The target is Immunity protein 51 from Micromonospora, or possibly one domain of it: MLDDPATFAPFVLLEYPHAPGTYCLILTNEQMEEVAERFEEAGAEGNGHDWEALAEAVVQTREPGLADDLSFTSESGTFAVNSTNLDALRRLASILHSAYHDEALLSALLRDAGPDTSVR

The starting binder is a nanobody, numbered sequentially along its chain: EVQLVESGGGLVQAGGSLRLSCVASGIRSISPLMAWYRQPPGNERDWVATIQMRDTYYADSVKGRFTVSRDNAKNTLYLQMNSLEPEDTATYYCWDYIRRIWGQGTLVTVSS

Predicted starting complex, target first:
């Protein structure tokens, strides 16, 4: 069963109707704009590609075992990651949700994980 | 206030075509993940088609006959329905997966 919609807000965690057992974690441009300032301080726009780069860096440093379970399909207007492993998405969602709502954490993750070099 | 309004439904003979529109208002851009559902008389809503960014997906019963698309400049989702069958008779709804809102529906009736 999927989590309550508020658990990872404003990220949306859903199961695809055409592919039961495949899940997606999404963040859209309107919500990314709300925190873009932290990315801009790091030299990035704060778009879907930038969130993808951050998510990849977070996985590499904090949850490297998840990497094979995740498939990113982001565009500039949308951060999106897919998996058949719901728990993997929940773990990533938890970290990204915390970063979204805690600007000091977001800034630290952008600085420490190396997204500055990949999102420039 | 965000609203989805469907249009383009009507009465059509079997084998005919219709194009449904779903116009989104009160938003800057249509969501990247949108779908069409339909509710046949006396039944629950059934999934018809989904568009995710550029990718499209279809229920087996409509593959090859229906095409979902969107026009981001007009905040509009489309469903082109060809080779219509009486079994396609339903109220058609658009669905925004991100905002979790439904449109009010548009009735399609396919006569034999």
């Amino acid at each position: 069963m999927l989590d309550d919609p508020a658990t990872f807000a404003p990220f949306v965690l859903l199961e695809y109707p055409h592919a039961p057992g495949t899940y997606c974690l999404i963040l859209t441009n309107e919500q990314m704009e709300e925190v873009a300032e932290r990315f801009e301080e790091a030299g990035a726009e704060g778009n879907g590609h930038d969130w993808e780069a951050l998510a990849e860096a977070v996985v590499q440093t904090r949850e490297p075992g998840l990497a094979d379970d995740l498939s990113f399909t982001s565009e500039s207007g949308t951060f999106a990651v897919n998996s058949t492993n719901l728990d993997a998405l929940r773990r990533l969602a938890s970290i990204l949700h915390s970063a979204y709502h805690d600007e000091a954490l977001l800034s630290a993750l952008l600085r420490d994980a190396g997204p500055d070099t990949s999102v420039r | 206030e965000v609203q989805l309004v469907e249009s383009g439904g009507g009465l059509v003979q079997a084998g005919g075509s219709l194009r449904l529109s779903c116009v989104a208002s009160g938003i800057r851009s249509i969501s990247p993940l949108m779908a069409w559902y339909r509710q046949p008389p006396g039944n629950e809503r059934d999934w018809v088609a989904t568009i995710q960014m550029r990718d499209t997906y279809y229920a087996d019963s409509v593959k090859g006959r229906f095409t979902v698309s969107r026009d981001n400049a007009k905040n509009t989702l489309y469903l082109q329905m060809n080779s219509l069958e009486p079994e396609d008779t339903a109220t058609y709804y658009c669905w925004d997966y991100i905002r979790r809102i439904w449109g009010q529906g548009t009735l399609v009736t396919v006569s034999s």

Every structure and binding outcome here comes from computation rather than experiment.

Problem 1. Would changing the binder's Arg28 to Thr and Met53 to Arg disrupt binding?

Solution. No, predicted binding looks undisturbed. In CDR1, Thr28 gives up the salt bridge to target Glu33. In CDR2, methionine lay against target Glu75 and Thr78, whereas Arg53 pairs with Glu75 and hydrogen-bonds to the Thr73 backbone. Binder Arg54 loses its own bridge to Glu75, and Pro32 and Gln52 lose packing, so gains and losses may cancel. Neither substitution is kept.

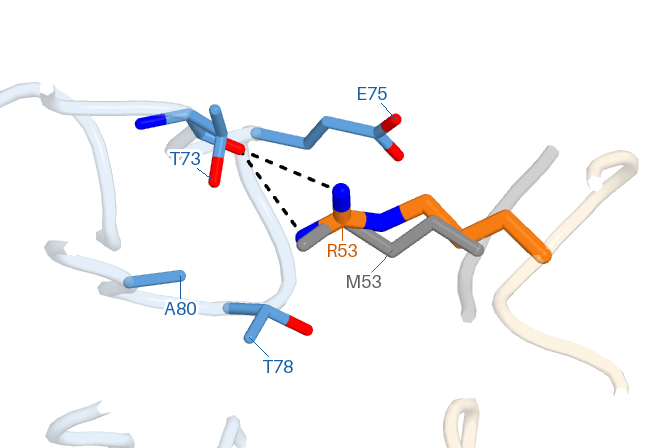
Met53 to Arg near target Thr73, Glu75, Thr78 and Ala80, with the old side chain gray, the new one orange and target residues blue. In every panel, a dashed line is a polar contact in that particular model; some don't hold up in repeat predictions, and the text doesn't count them.

Problem 2. How does Gln52 to Tyr alter the binder's interaction with the target?

Solution. The modelled interaction is essentially unaltered. Glutamine in CDR2 rests against target Tyr16 and hydrogen-bonds to it. Tyrosine loses that bond and only grazes Tyr16, Cys24, Ile26, Thr73 and Ala80, perhaps trading one close contact for loose ones. Gln52 stays.

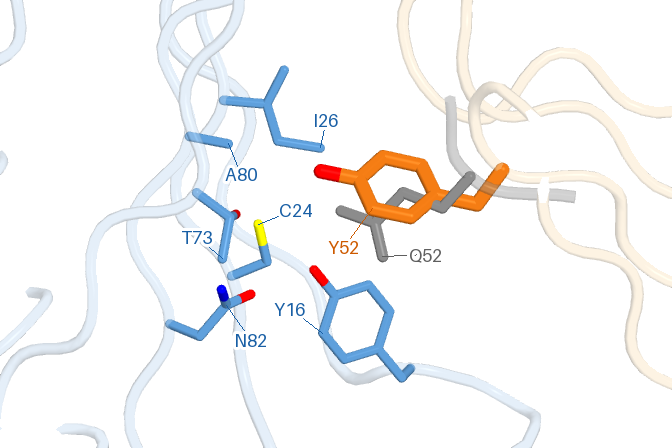
Gln52 to Tyr among target Tyr16, Cys24, Ile26, Thr73 and Ala80.

Problem 3. Does the Ser29 to Tyr variant bind less well than the best design so far?

Solution. No, it is predicted to bind better. Serine in CDR1 has no lasting contact. Tyrosine lies along the target's helical Asn29, Glu30 and Glu33 and hydrogen-bonds to Glu33, plausibly helped by its reach and its hydroxyl. Tyr29 is carried forward.

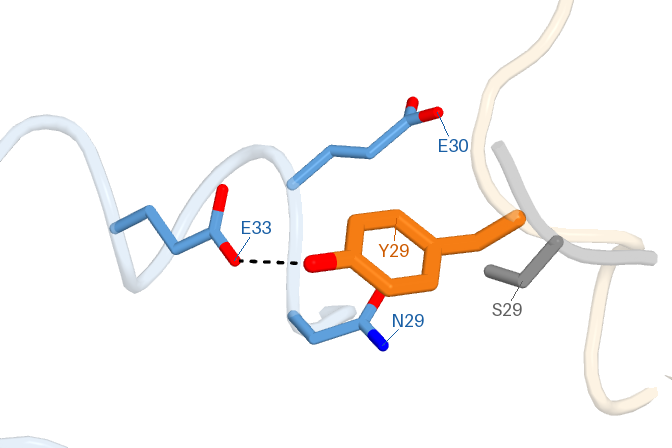
Ser29 to Tyr beside target Asn29, Glu30 and Glu33.

Problem 4. Is the variant with Ile30 to Met and Gln52 to Phe a stronger binder than the best design so far?

Solution. Yes, stronger by prediction. Binder position 30 has no stable contact before or after. Phe52 gives up the hydrogen bond to target Tyr16 but nestles against Tyr16, Cys24 and Ile26, a largely nonpolar patch suited to an aromatic ring. That is a plausible source of the gain, though this step cannot separate the substitutions. Both are kept.

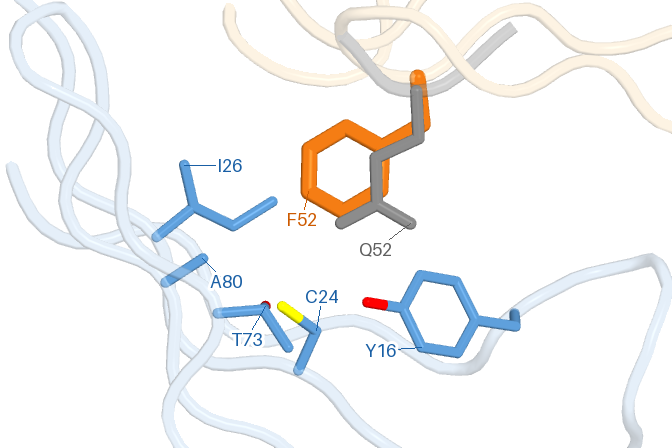
Gln52 to Phe with target Tyr16, Cys24 and Ile26.

Problem 5. Gain, loss or no change from Arg28 to Lys with Ile98 to Trp?

Solution. A large predicted loss. Beforehand, Arg28 pairs with target Glu33, and Ile98 in CDR3 sits against Val12, Ile26 and Thr28 on the target's strands. The variant cannot be placed reliably, so its contacts are unknown. Tryptophan may be too bulky, but lysine could also be responsible. Both are dropped.

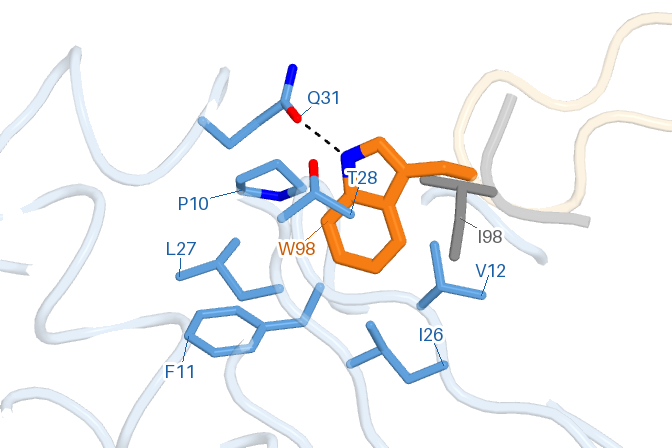
Ile98 to Trp near target Val12, Ile26 and Thr28.

Problem 6. Which label fits Met34 to Leu with Tyr97 to Phe: beneficial, detrimental or neutral?

Solution. Beneficial, as computed. Position 34 in CDR1 has no regular target contact with either side chain. Phe97 in CDR3 covers target Leu14 and Pro17, just as tyrosine did. Shedding a hydroxyl may suit these nonpolar partners, but the unchanged contacts do not explain the gain. Both substitutions join the best design so far.

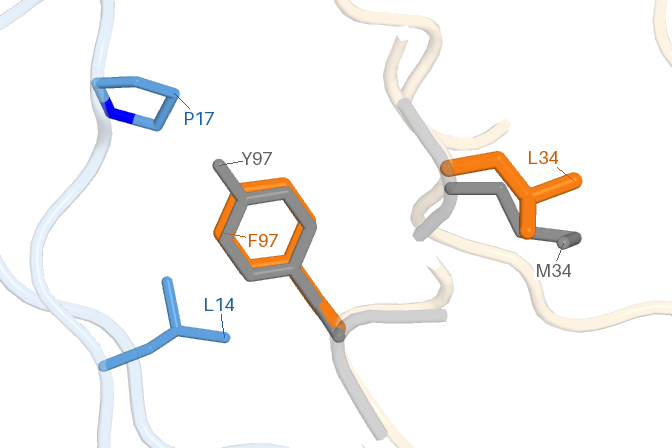
Tyr97 to Phe and Met34 to Leu, with target Leu14 and Pro17.

Problem 7. Would Arg28 to Asn with Pro32 to Glu disrupt binding?

Solution. Yes, predicted binding is disrupted. Uncharged Asn28 loses the bridge to target Glu33, and binder Tyr29 lets go of Glu33 too. In CDR1, Pro32 rested on target Thr28, while glutamate only brushes Thr78. Losing proline's rigidity or adding negative charge near an acidic target may also hurt. Neither is kept.

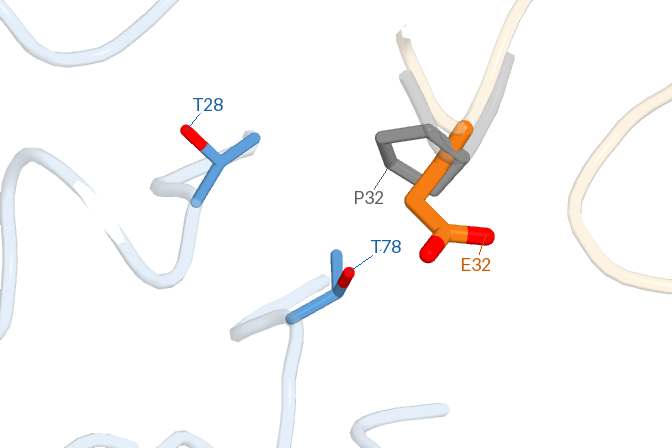
Pro32 to Glu near target Thr28 and Thr78.

Problem 8. How do Tyr29 to Trp and Arg54 to Lys alter the interaction?

Solution. They leave it about the same in the model. Tryptophan still covers target Asn29, Glu30 and Glu33, without the hydrogen bond. Lys54 in CDR2 keeps arginine's charge but not its bridge to target Glu75. Neither polar link appears essential, and the best design so far stands.

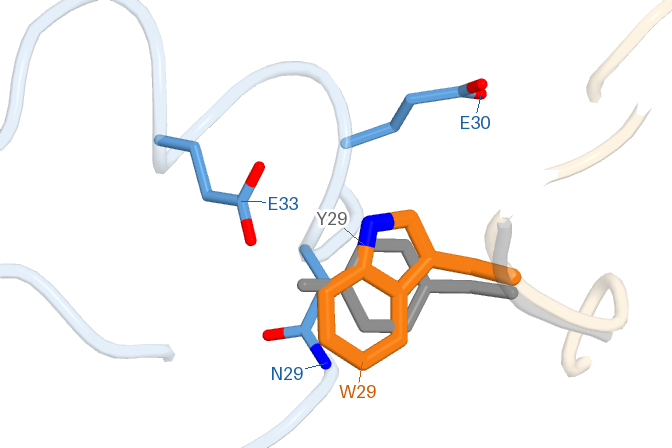
Tyr29 to Trp beside target Asn29, Glu30 and Glu33.

Problem 9. Does the variant with Phe97 to Ser and Arg100 to Tyr bind less well than the best design so far?

Solution. No, it is expected to bind just as well. In CDR3, small Ser97 only skims target Val12, Leu14 and Pro17, and Tyr100 loses arginine's contact with Pro5. Binder Ile98 slips off Val12 and Thr28. However, binder Leu33, Ala35 and Thr50 now meet target Tyr16, Pro17 and His18 respectively, which may compensate. Neither substitution is adopted.

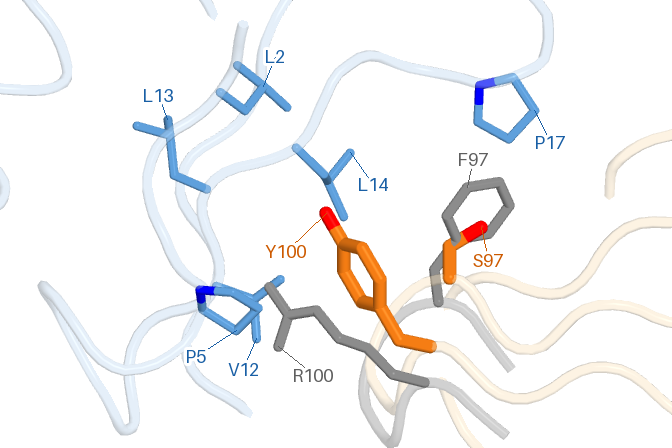
Phe97 to Ser and Arg100 to Tyr near target Pro5, Val12, Leu14 and Pro17.

Problem 10. Is the variant with Tyr57 to Gln and Arg99 to Tyr a stronger binder than the best design so far?

Solution. No, it is predicted to be weaker. Gln57 in CDR2 still touches target His18, though without a ring. In CDR3, Arg99's salt bridge to target Glu30 becomes a hydrogen bond from tyrosine. The lost charge pairing may matter, but neither substitution is tested alone. Both are discarded.

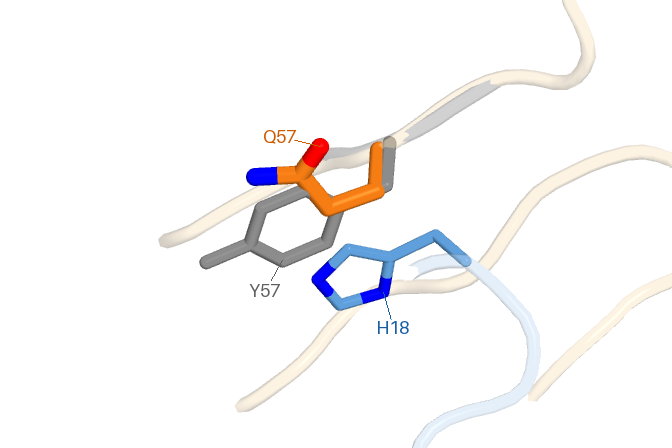
Tyr57 to Gln next to target His18.

Problem 11. Gain, loss or no change from Pro32 to Ala with Phe52 to Tyr?

Solution. A large computed loss. Ala32 contacts target Thr78 where proline contacted Thr28. Tyr52 turns phenylalanine's close fit with target Tyr16, Cys24 and Ile26 into glancing contacts, perhaps because the hydroxyl fits poorly. Tyrosine was as loose in step 2, where it merely matched glutamine. A more flexible CDR1 could contribute too. Pro32 and Phe52 stay.

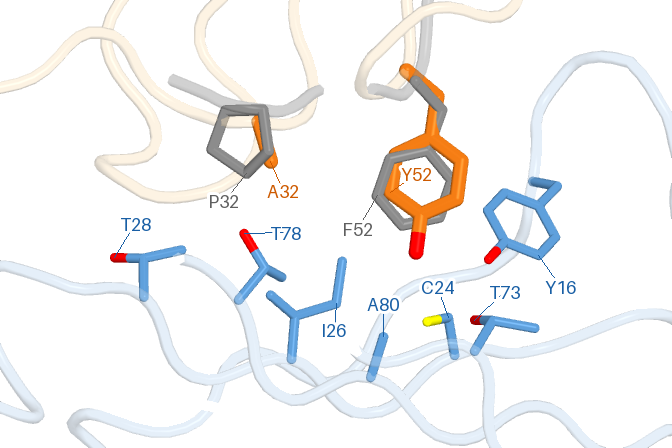
Phe52 to Tyr and Pro32 to Ala, with target Tyr16, Cys24, Ile26, Thr28 and Thr78.

Problem 12. Which label fits Arg54 to Ser with Arg100 to Phe: beneficial, detrimental or neutral?

Solution. Neutral, by prediction. Ser54 trades the salt bridge with target Glu75 for a faint touch, while Phe100 keeps target Pro5 and adds Val12. The extra nonpolar contact may offset the loss, or the bridge may matter little, as step 8 suggests. Neither is retained.

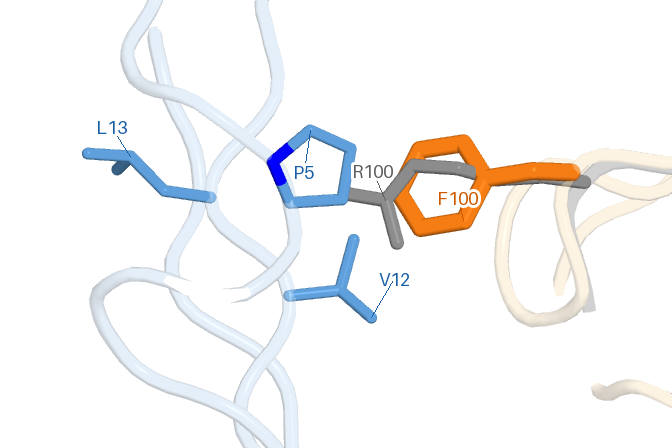
Arg100 to Phe near target Pro5, Val12 and Leu13.

Problem 13. Would Tyr57 to His disrupt binding?

Solution. No, modelled binding looks undisturbed. Histidine keeps a ring against target His18 and adds a hydrogen bond to it. The bond brings no evident gain, possibly because it only replaces bonds to water. Tyr57 stays.

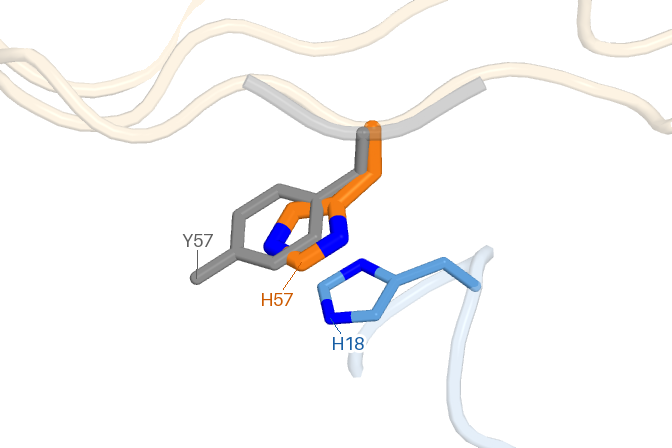
Tyr57 to His next to target His18.

Problem 14. How do Arg28 to Lys and Thr50 to Lys alter the interaction?

Solution. The predicted interaction is greatly diminished. The binder shifts, and Lys28 only grazes target Asn29 instead of pairing with Glu33. In CDR2, threonine lightly touched target Pro17, and Lys50 does little more with Pro17 and His18. Binder Tyr29 leaves Glu30 and Glu33 and meets Gly77, while Leu33 gains target Ile26 and Phe52 gains Pro17. Either lysine could cause this rearrangement, and both are dropped.

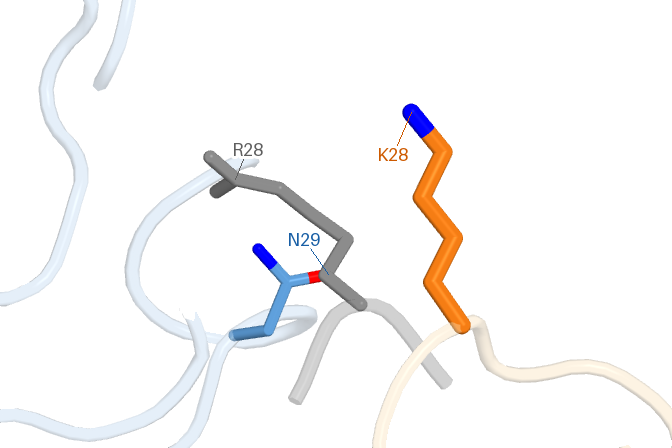
Arg28 to Lys near target Asn29, with the old binder laid onto the new pose.

Problem 15. Does the variant with Tyr29 to Gln and Phe97 to Ile bind less well than the best design so far?

Solution. No, just as well in the prediction. Gln29 loses the hydrogen bond and only skims the target helix, but nonpolar Ile97 still covers target Leu14 and Pro17. Binder Ile98 loses Val12, while Leu33 and Thr50 pick up target Tyr16 and His18, perhaps balancing the losses. Neither substitution is kept.

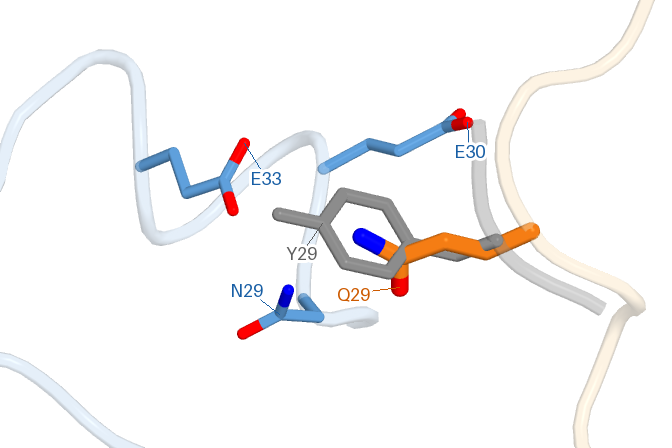
Tyr29 to Gln beside target Asn29, Glu30 and Glu33.

Problem 16. Is the variant with Tyr29 to Asn and Tyr57 to His a stronger binder than the best design so far?

Solution. No, the two are predicted to be equivalent. The shorter asparagine loses target Glu33 and only brushes target Asn29 and Glu30. His57 again hydrogen-bonds to target His18. Since His57 alone was neutral, losing Tyr29 seems to cost little. Both tyrosines stay.

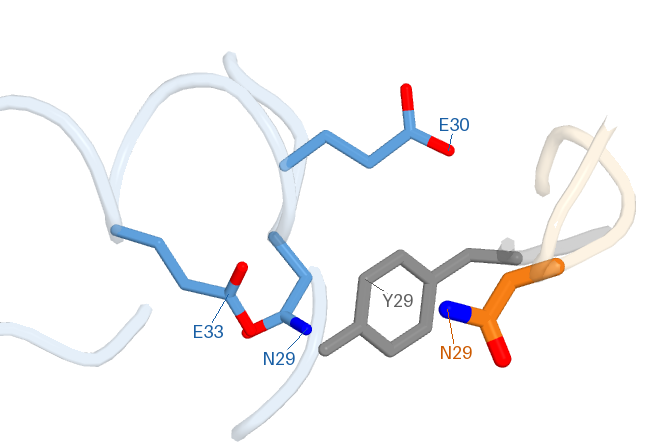
Tyr29 to Asn beside target Asn29, Glu30 and Glu33.

Problem 17. Gain, loss or no change from Tyr29 to Ser?

Solution. No appreciable predicted change. Serine gives up tyrosine's packing and hydrogen bond along the target helix, keeping only a faint touch on Glu30. This reverses step 3 without erasing the gain, which the contacts do not explain. The substitutions kept since then may have made Tyr29 dispensable. It stays nonetheless.

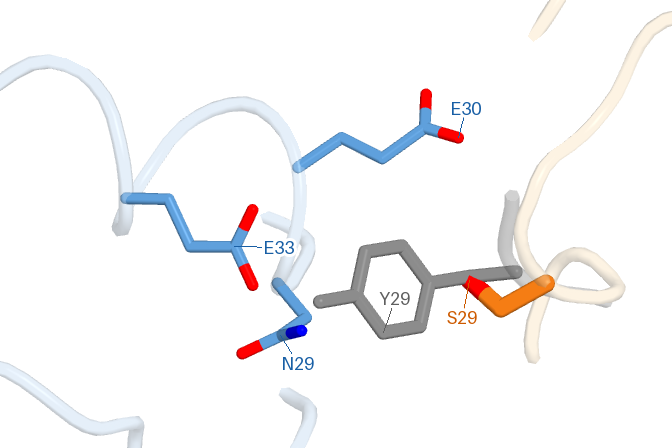
Tyr29 to Ser beside target Asn29, Glu30 and Glu33.

The best design overall comes from step 6 and carries Ser29 to Tyr, Ile30 to Met, Met34 to Leu, Gln52 to Phe and Tyr97 to Phe. It is predicted to bind far better than the start, with a confidently modelled interface: EVQLVESGGGLVQAGGSLRLSCVASGIRYMSPLLAWYRQPPGNERDWVATIFMRDTYYADSVKGRFTVSRDNAKNTLYLQMNSLEPEDTATYYCWDFIRRIWGQGTLVTVSS

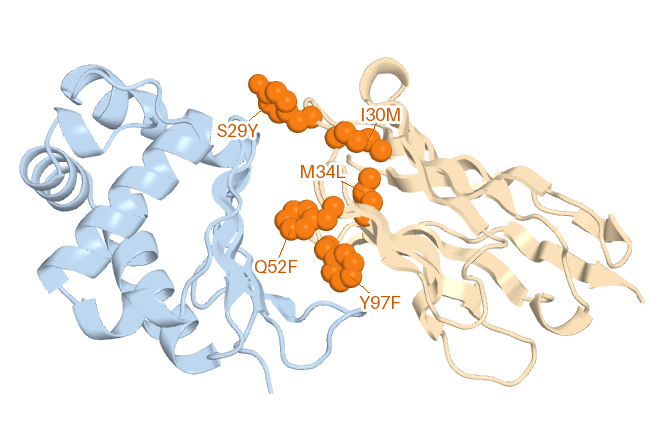
The whole final complex, with the target pale blue, the binder pale orange and side chains that differ from the start as orange spheres.

The predictions favor a nonpolar center: binder Phe52 against target Tyr16, Cys24 and Ile26, Ile98 against Val12, Ile26 and Thr28, Leu33 against Leu14, and Pro32 against Thr28. Framework Trp47 and a ring at binder position 57 meet the target loop carrying Pro17 and His18. Along the target helix, the favored design pairs Arg28 with Glu33 and Arg99 with Glu30, although the Arg28 bridge was lost without net cost in step 1.

Binder positions 29, 54, 97 and 100 look tolerant, even though Tyr29 helped early and Phe97 arrived in an improving pair. The predictions discourage lysine at 28 or 50, tryptophan at 98, replacing Pro32, exchanging Phe52 for tyrosine, and removing the charge at 99. Each warning rests on paired substitutions, so the individual culprits remain uncertain.